A glycine, sitting in a loop just past the end of a helix, is the most distinctive residue of this site. With no side chain, it leaves its backbone open to a partner, beside a helical surface rich in isoleucine and valine. The target is a helix-turn-helix transcriptional regulator from Nocardioidaceae, possibly a single domain of it, and the binder is a 91-residue minibinder.

Target sequence: MSHALPPHRSEDALRLDETDLQILRLISEGVTVDGAARRVSLSERTVRRRLSSIATEMGVGTTIEAVVTAVRRGLI

Starting binder: MSAEEREKRFEERVRKVAKELEKQGIKVMMHGFGAAFLEEAGKSPKIKLEIYPVKSNYYAFSLQKGKKERIILARKENADRELNILINEFQ

The predicted pose of the binder on its target:
């Protein structure tokens, strides 16, 4: 979900939509990327790309770090 | 039992399990346990288990081989059981 916000804000790269959060929750429960992809009706490649983008937006380099960060911030 | 004592007991158990896992070719890496705890010697292990404390009451576990990865978030009081399940599923 995007907000269609007006000009440059430092937070426009930190948007996690409901699908991103669902992917993170599934991954945190031990679901494989392939399994998460089926559940959210996306390709495995798209899910990997979203996970990479989430990690980058959080300033971390791995999926486990992204999950840890999301939990610490209360997102999941 | 205090949170510090519980964490020390879990760390002790993980060290024992790590010894058994290394016989199976699994390298165990623990992060953020009280003191700086970095065991990595610059090598990329073939299989690794990473453990992160999260908030006061959770651990996050990652077991990884290549691009295959399982991640779970476990309450600290269930950590031994959840870790065993994760390891058994990986094999």
């Amino acid at each position: 979900m995007s907000h269609a916000l007006p000009p440059h804000r430092s937070e426009d790269a930190l948007r996690l939509d409901e699908t991103d959060l669902q992917i993170l929750r599934l991954i945190s429960e031990g679901v494989t990327v392939d399994g998460a992809a089926r559940r959210v009706s996306l390709s495995e490649r798209t899910v990997r790309r979203r996970l990479s983008s989430i990690a980058t937006e959080m300033g971390v380099g791995t999926t486990i770090e992204a999950v840890v960060t999301a939990v610490r911030r209360g997102l999941i | 039992m205090s949170a510090e004592e519980r964490e020390k007991r879990f760390e002790e158990r993980v060290r024992k399990v790590a010894k058994e896992l290394e016989k199976q070719g699994i390298k165990v890496m623990m992060h953020g346990f009280g003191a700086a705890f970095l065991e990595e010697a610059g090598k990329s292990p073939k299989i690794k288990l990473e453990i992160y404390p999260v908030k006061s009451n959770y651990y996050a576990f990652s077991l990884q081989k290549g691009k295959k990865e399982r991640i779970i978030l476990a309450r600290k009081e269930n950590a031994d059981r959840e870790l065993n399940i994760l390891i058994n599923e990986f094999q």

The structures here are computed, and every effect on binding is a judgement from how a prediction model rates the interface, with nothing measured.

At the start, the binder engages mainly through two strands. On strand 2, Tyr52 rests on target Ile64, Glu65 and Val68, with Val54 covering target Val68 and Val71. Strand 4 runs along target Ser28 and the glycine, Gly30. Each round mutates the baseline, meaning the best design so far, and is compared with it.

## Round 1: positions 72 and 73

With I72V and L73R together in strand 4, the binder is predicted to bind worse. Its Ile72 only grazes target Ser28, Glu29 and Gly30, while Leu73 makes a backbone-to-backbone hydrogen bond with target Ser28 and packs against target Val71. The mutant cannot be placed reliably. A charged arginine may suit that valine poorly, but the shorter side chain at 72 could also contribute. Neither mutation is kept.

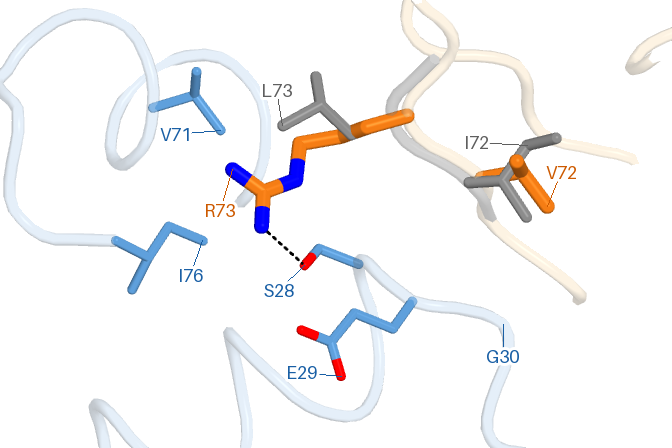
I72V and L73R near target Ser28, Glu29, Gly30 and Val71, with old side chains in gray, new ones in orange and target residues in blue. Each close-up shows one of several predicted models, with close polar atoms joined by dashes; only those that persist from model to model count as bonds in the text.

## Round 2: position 71

I71L is expected to reduce affinity sharply. Binder Ile71, on strand 4, nestles among target Ile27, Thr63, Ile64 and Val67, and its backbone pairs with that of target Gly30. With leucine, the model finds no convincing arrangement. Both residues are hydrophobic and equal in size, but isoleucine branches closer to the backbone and favors strands, so shape probably matters here. Ile71 stays.

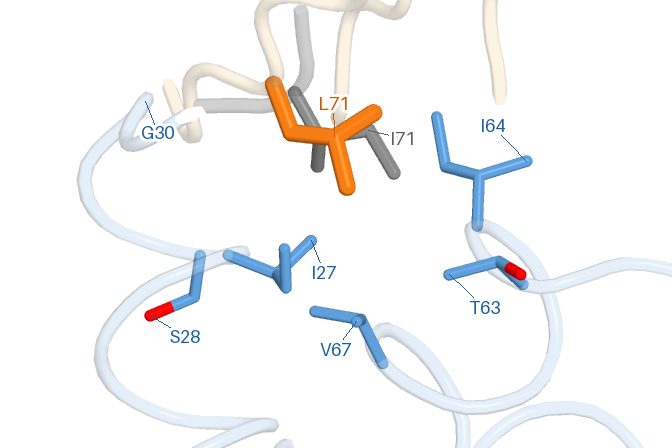
I71L among target Ile27, Gly30, Thr63, Ile64 and Val67.

## Round 3: positions 50 and 70

Combining E50R in strand 2 with R70L in strand 4 leaves predicted binding about the same. Binder residue 50 just brushes target Ile64 with either charge. Binder Arg70 lies against target Gly30, whereas leucine only skims Gly30 and Thr32. Both positions seem to allow some change, although opposing effects could be cancelling. The baseline is unchanged.

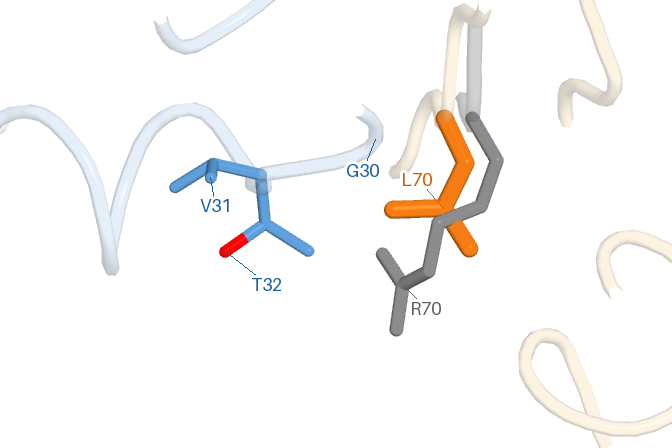
R70L beside target Gly30, Val31 and Thr32.

## Round 4: position 70

The single mutation R70Y is predicted to bind worse. The arginine's contact with target Gly30 gives way to a complex the model is unsure of. Since leucine was tolerated in the previous pair, loss of charge is an incomplete explanation, and a broad, rigid ring may simply fit badly against this loop. Arginine is retained.

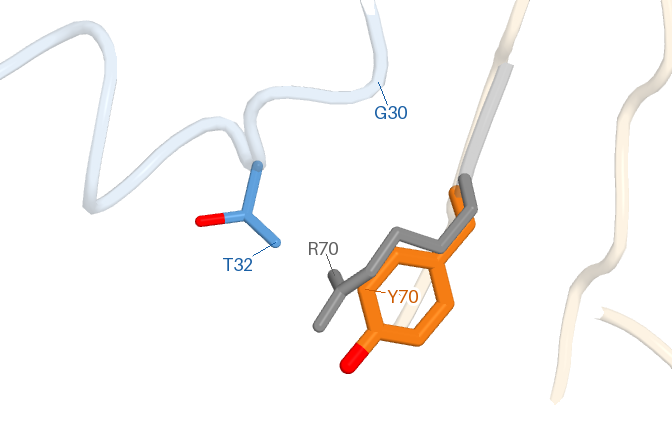
R70Y next to target Gly30 and Thr32.

## Round 5: position 72

I72L, in strand 4, is expected to enhance affinity. Where the binder's isoleucine barely reaches target Ser28, Glu29 and Gly30, leucine settles against Glu29. Branching farther from the backbone plausibly lets it meet the nonpolar stem of the glutamate. The same substitution thus has opposite predicted effects at neighboring positions. Leu72 joins the baseline.

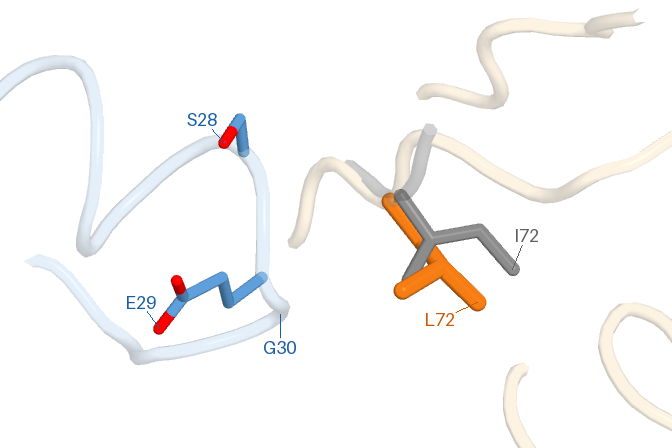
I72L alongside target Ser28, Glu29 and Gly30.

## Round 6: position 27

A binder carrying K27P in strand 1 is predicted to bind worse. Neither lysine nor proline makes lasting contact with the target, so the contacts offer no explanation. Proline lacks a backbone amide hydrogen and could disturb the sheet that presents the binding residues. The mutation is dropped.

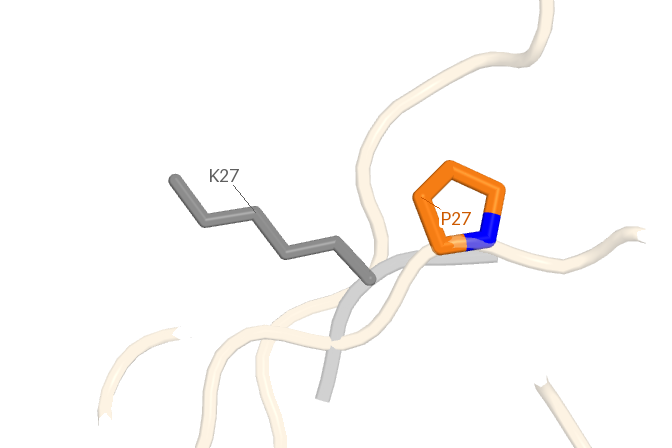
K27P, with the old binder laid onto the new pose and no target residue near enough to draw.

## Round 7: positions 70 and 73

Together, R70S and L73S are expected to reduce affinity greatly. In the current baseline, binder Arg70 donates a hydrogen bond to the backbone of target Gly30, and Leu73 still pairs with target Ser28 and leans on target Val71. No dependable pose emerges with the serines. They are probably too short to replace either side-chain contact, though the loss cannot be divided between them. Both are discarded.

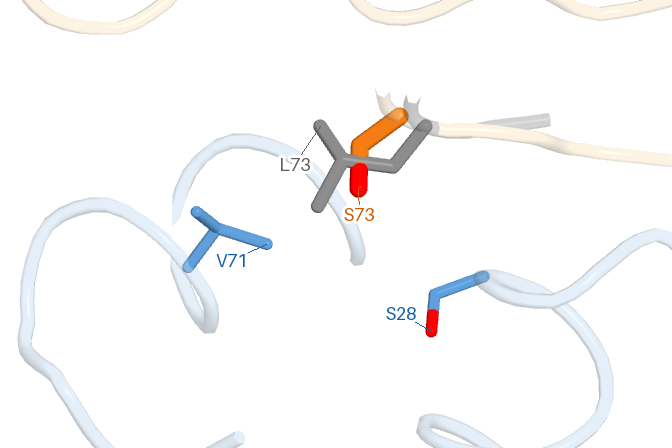
L73S near target Ser28 and Val71.

## Round 8: position 53

With P53S in strand 2, the design is predicted to bind better. The binder's backbone at this position hydrogen-bonds to target Arg72 both before and after, so no new contact accounts for the gain. Serine may let the strand adopt a more comfortable geometry than proline's ring permits. Ser53 is carried forward.

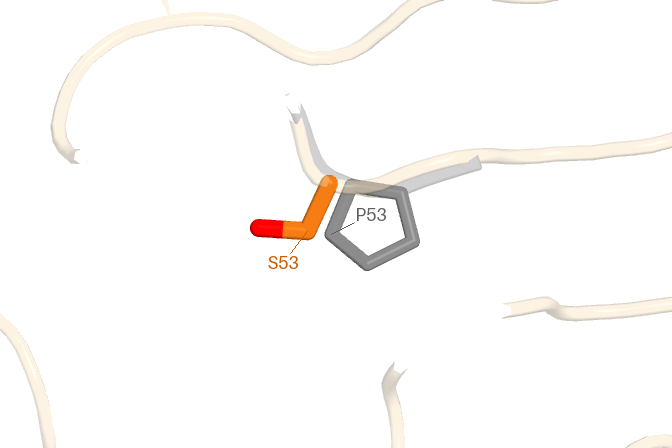
P53S, with no target residue close enough to be drawn.

## Round 9: position 69

E69Q makes no appreciable difference to predicted affinity. This strand 4 glutamate lightly touches target Thr63 and Ile64, and glutamine does likewise while also grazing target Thr32. Removing the charge at nearly constant size seems to matter little on the rim of the interface. The baseline keeps Glu69.

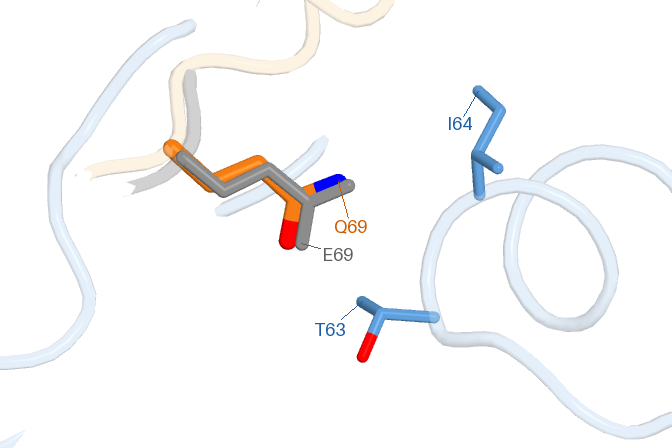
E69Q near target Thr63 and Ile64.

## Round 10: positions 29 and 47

The pair M29I, in strand 1, and I47N, in strand 2, is expected to enhance affinity. Neither binder position has a steady contact with the target, before or after. The benefit may come from the binder's own fold, but the contacts do not show how, or which mutation is responsible. Both enter the baseline.

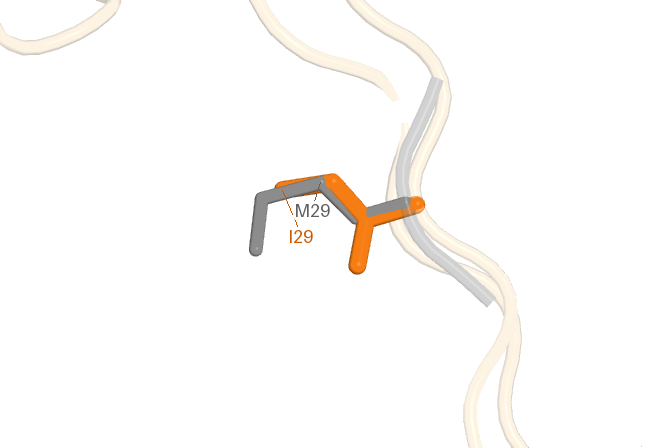
M29I, which has no target residue within drawing range.

## Round 11: positions 13 and 55

Introducing R13H in helix 1 and K55N in strand 2 gives a design predicted to bind better. Binder residue 13 stays clear of the target in both forms. Binder Lys55 packs against target Val71 and hydrogen-bonds to its backbone, while the shorter asparagine hardly touches it. Meanwhile, the backbone of binder Val54 gains a hydrogen bond to target Arg72.

The strand may be settling into a more favorable position, though neither mutation can be credited alone. Both are adopted.

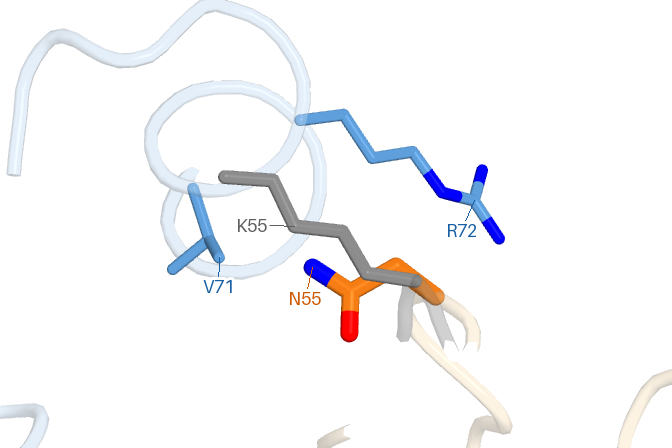
K55N beside target Val71 and Arg72.

## Round 12: position 54

V54I is expected to reduce affinity. Binder Val54, on strand 2, covers target Val68 and Val71 and has its backbone bond to target Arg72. Isoleucine preserves all of this and also presses against Arg72. The contacts therefore do not explain the decline, although the extra carbon might crowd an already snug fit. Valine remains.

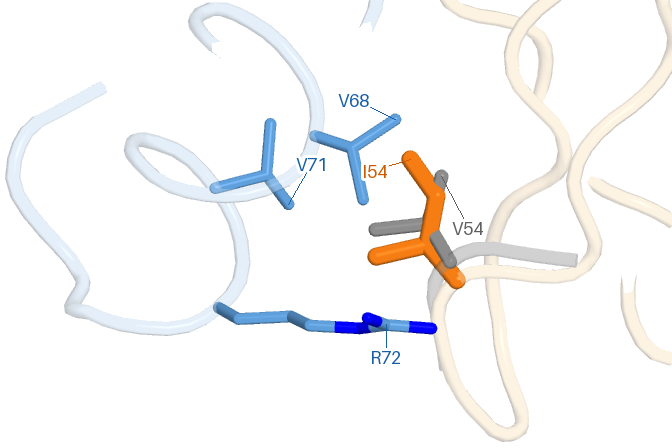
V54I against target Val68, Val71 and Arg72.

## Round 13: position 61

The strand 3 mutant F61Q is predicted to bind far worse. Binder Phe61 makes only glancing contact with target Ile64, yet with glutamine the model can no longer dock the binder with confidence. So faint a contact is unlikely to explain so large a loss. The ring more plausibly supports the binder's hydrophobic core, a job for which a polar amide is ill suited. Phe61 is kept.

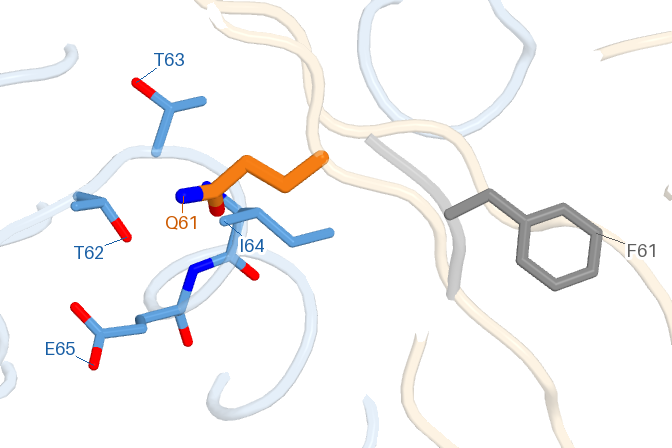
F61Q near target Thr62, Thr63, Ile64 and Glu65, with the variant laid onto the earlier design's pose.

## Round 14: position 60

Predicted binding holds level with A60G, also in strand 3. The binder's alanine brushes target Ile64 and Val68, and glycine keeps only the light touch on Ile64. Elsewhere, binder Leu73 picks up packing against target Ser28. The alanine's methyl group appears to contribute little, but removing it brings no advantage, so the baseline stands.

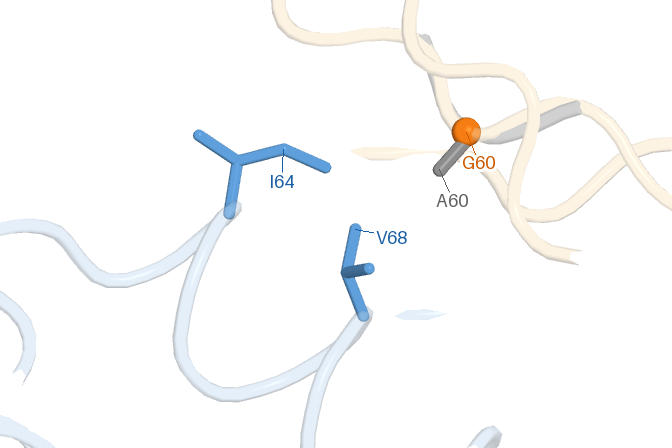
A60G near target Ile64 and Val68.

## Round 15: position 78

N78E, in a binder loop, is expected to leave affinity essentially unchanged. Neither side chain engages the target consistently, which may be why the added negative charge has so little effect. Binder Leu73 again gains packing on target Ser28, with no clear benefit. The mutation is not taken up.

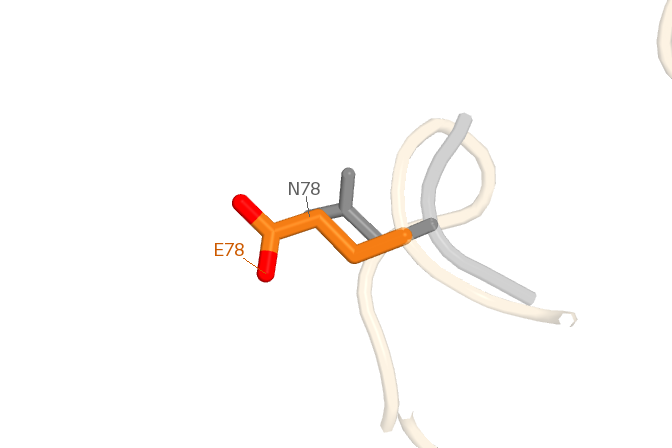
N78E, with no target residue near enough to appear.

## Round 16: positions 72 and 73

With both L72F and L73F in strand 4, the binder is predicted to bind much worse. Position 72 gives up its packing on target Glu29 and only grazes target Ser28. Binder Phe73 lies against target Ser28, Val67 and Val71, but the backbone hydrogen bond with Ser28 is gone. Binder Ile71 also loses its contact with target Val67.

The bulky rings probably push the strand out of its close fit, though their separate effects are unknown. Both leucines stay.

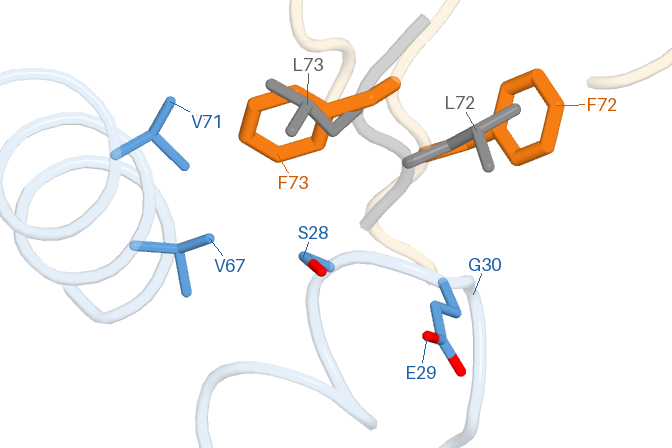
L72F and L73F near target Ser28, Glu29, Gly30, Val67 and Val71.

## What the target favors

The best design overall is the baseline reached in round 11, carrying R13H, M29I, I47N, P53S, K55N and I72L. It is predicted to bind far better than the starting binder, and its interface is modelled with confidence.

Final binder: MSAEEREKRFEEHVRKVAKELEKQGIKVIMHGFGAAFLEEAGKSPKNKLEIYSVNSNYYAFSLQKGKKERILLARKENADRELNILINEFQ

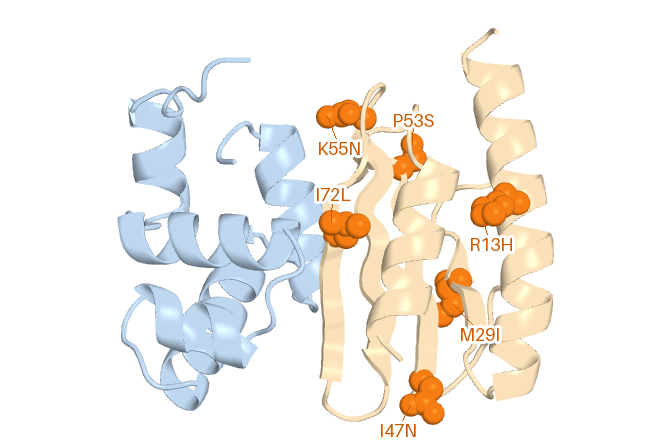
The final complex, with the target in pale blue, the binder in pale orange and side chains that differ from the start as orange spheres.

The predictions favor a strand whose backbone pairs with target Ser28 and Gly30, using aliphatic side chains of particular shapes. Binder position 71 prefers isoleucine, in the patch formed by target Ile27, Thr63, Ile64 and Val67. Position 72 prefers leucine, against target Glu29. Leucine at 73 covers target Val71, and every replacement tried fares worse, though always alongside a second mutation. Arginine at 70 reaches the backbone of target Gly30, with leucine apparently tolerated.

On the helical surface, the favored design places Tyr52 across target Ile64, Glu65 and Val68, and Ser62 against Ile64, although neither binder position was varied. It has a compact valine at 54 and serine in place of proline at 53, with both backbones bonding to target Arg72.

The predictions argue against leucine at binder position 71, tyrosine at 70, paired phenylalanines at 72 and 73, and isoleucine at 54. They also disfavor proline at 27 and glutamine in place of Phe61, which suggests that the sheet behind the interface needs as much care as the side chains facing the target.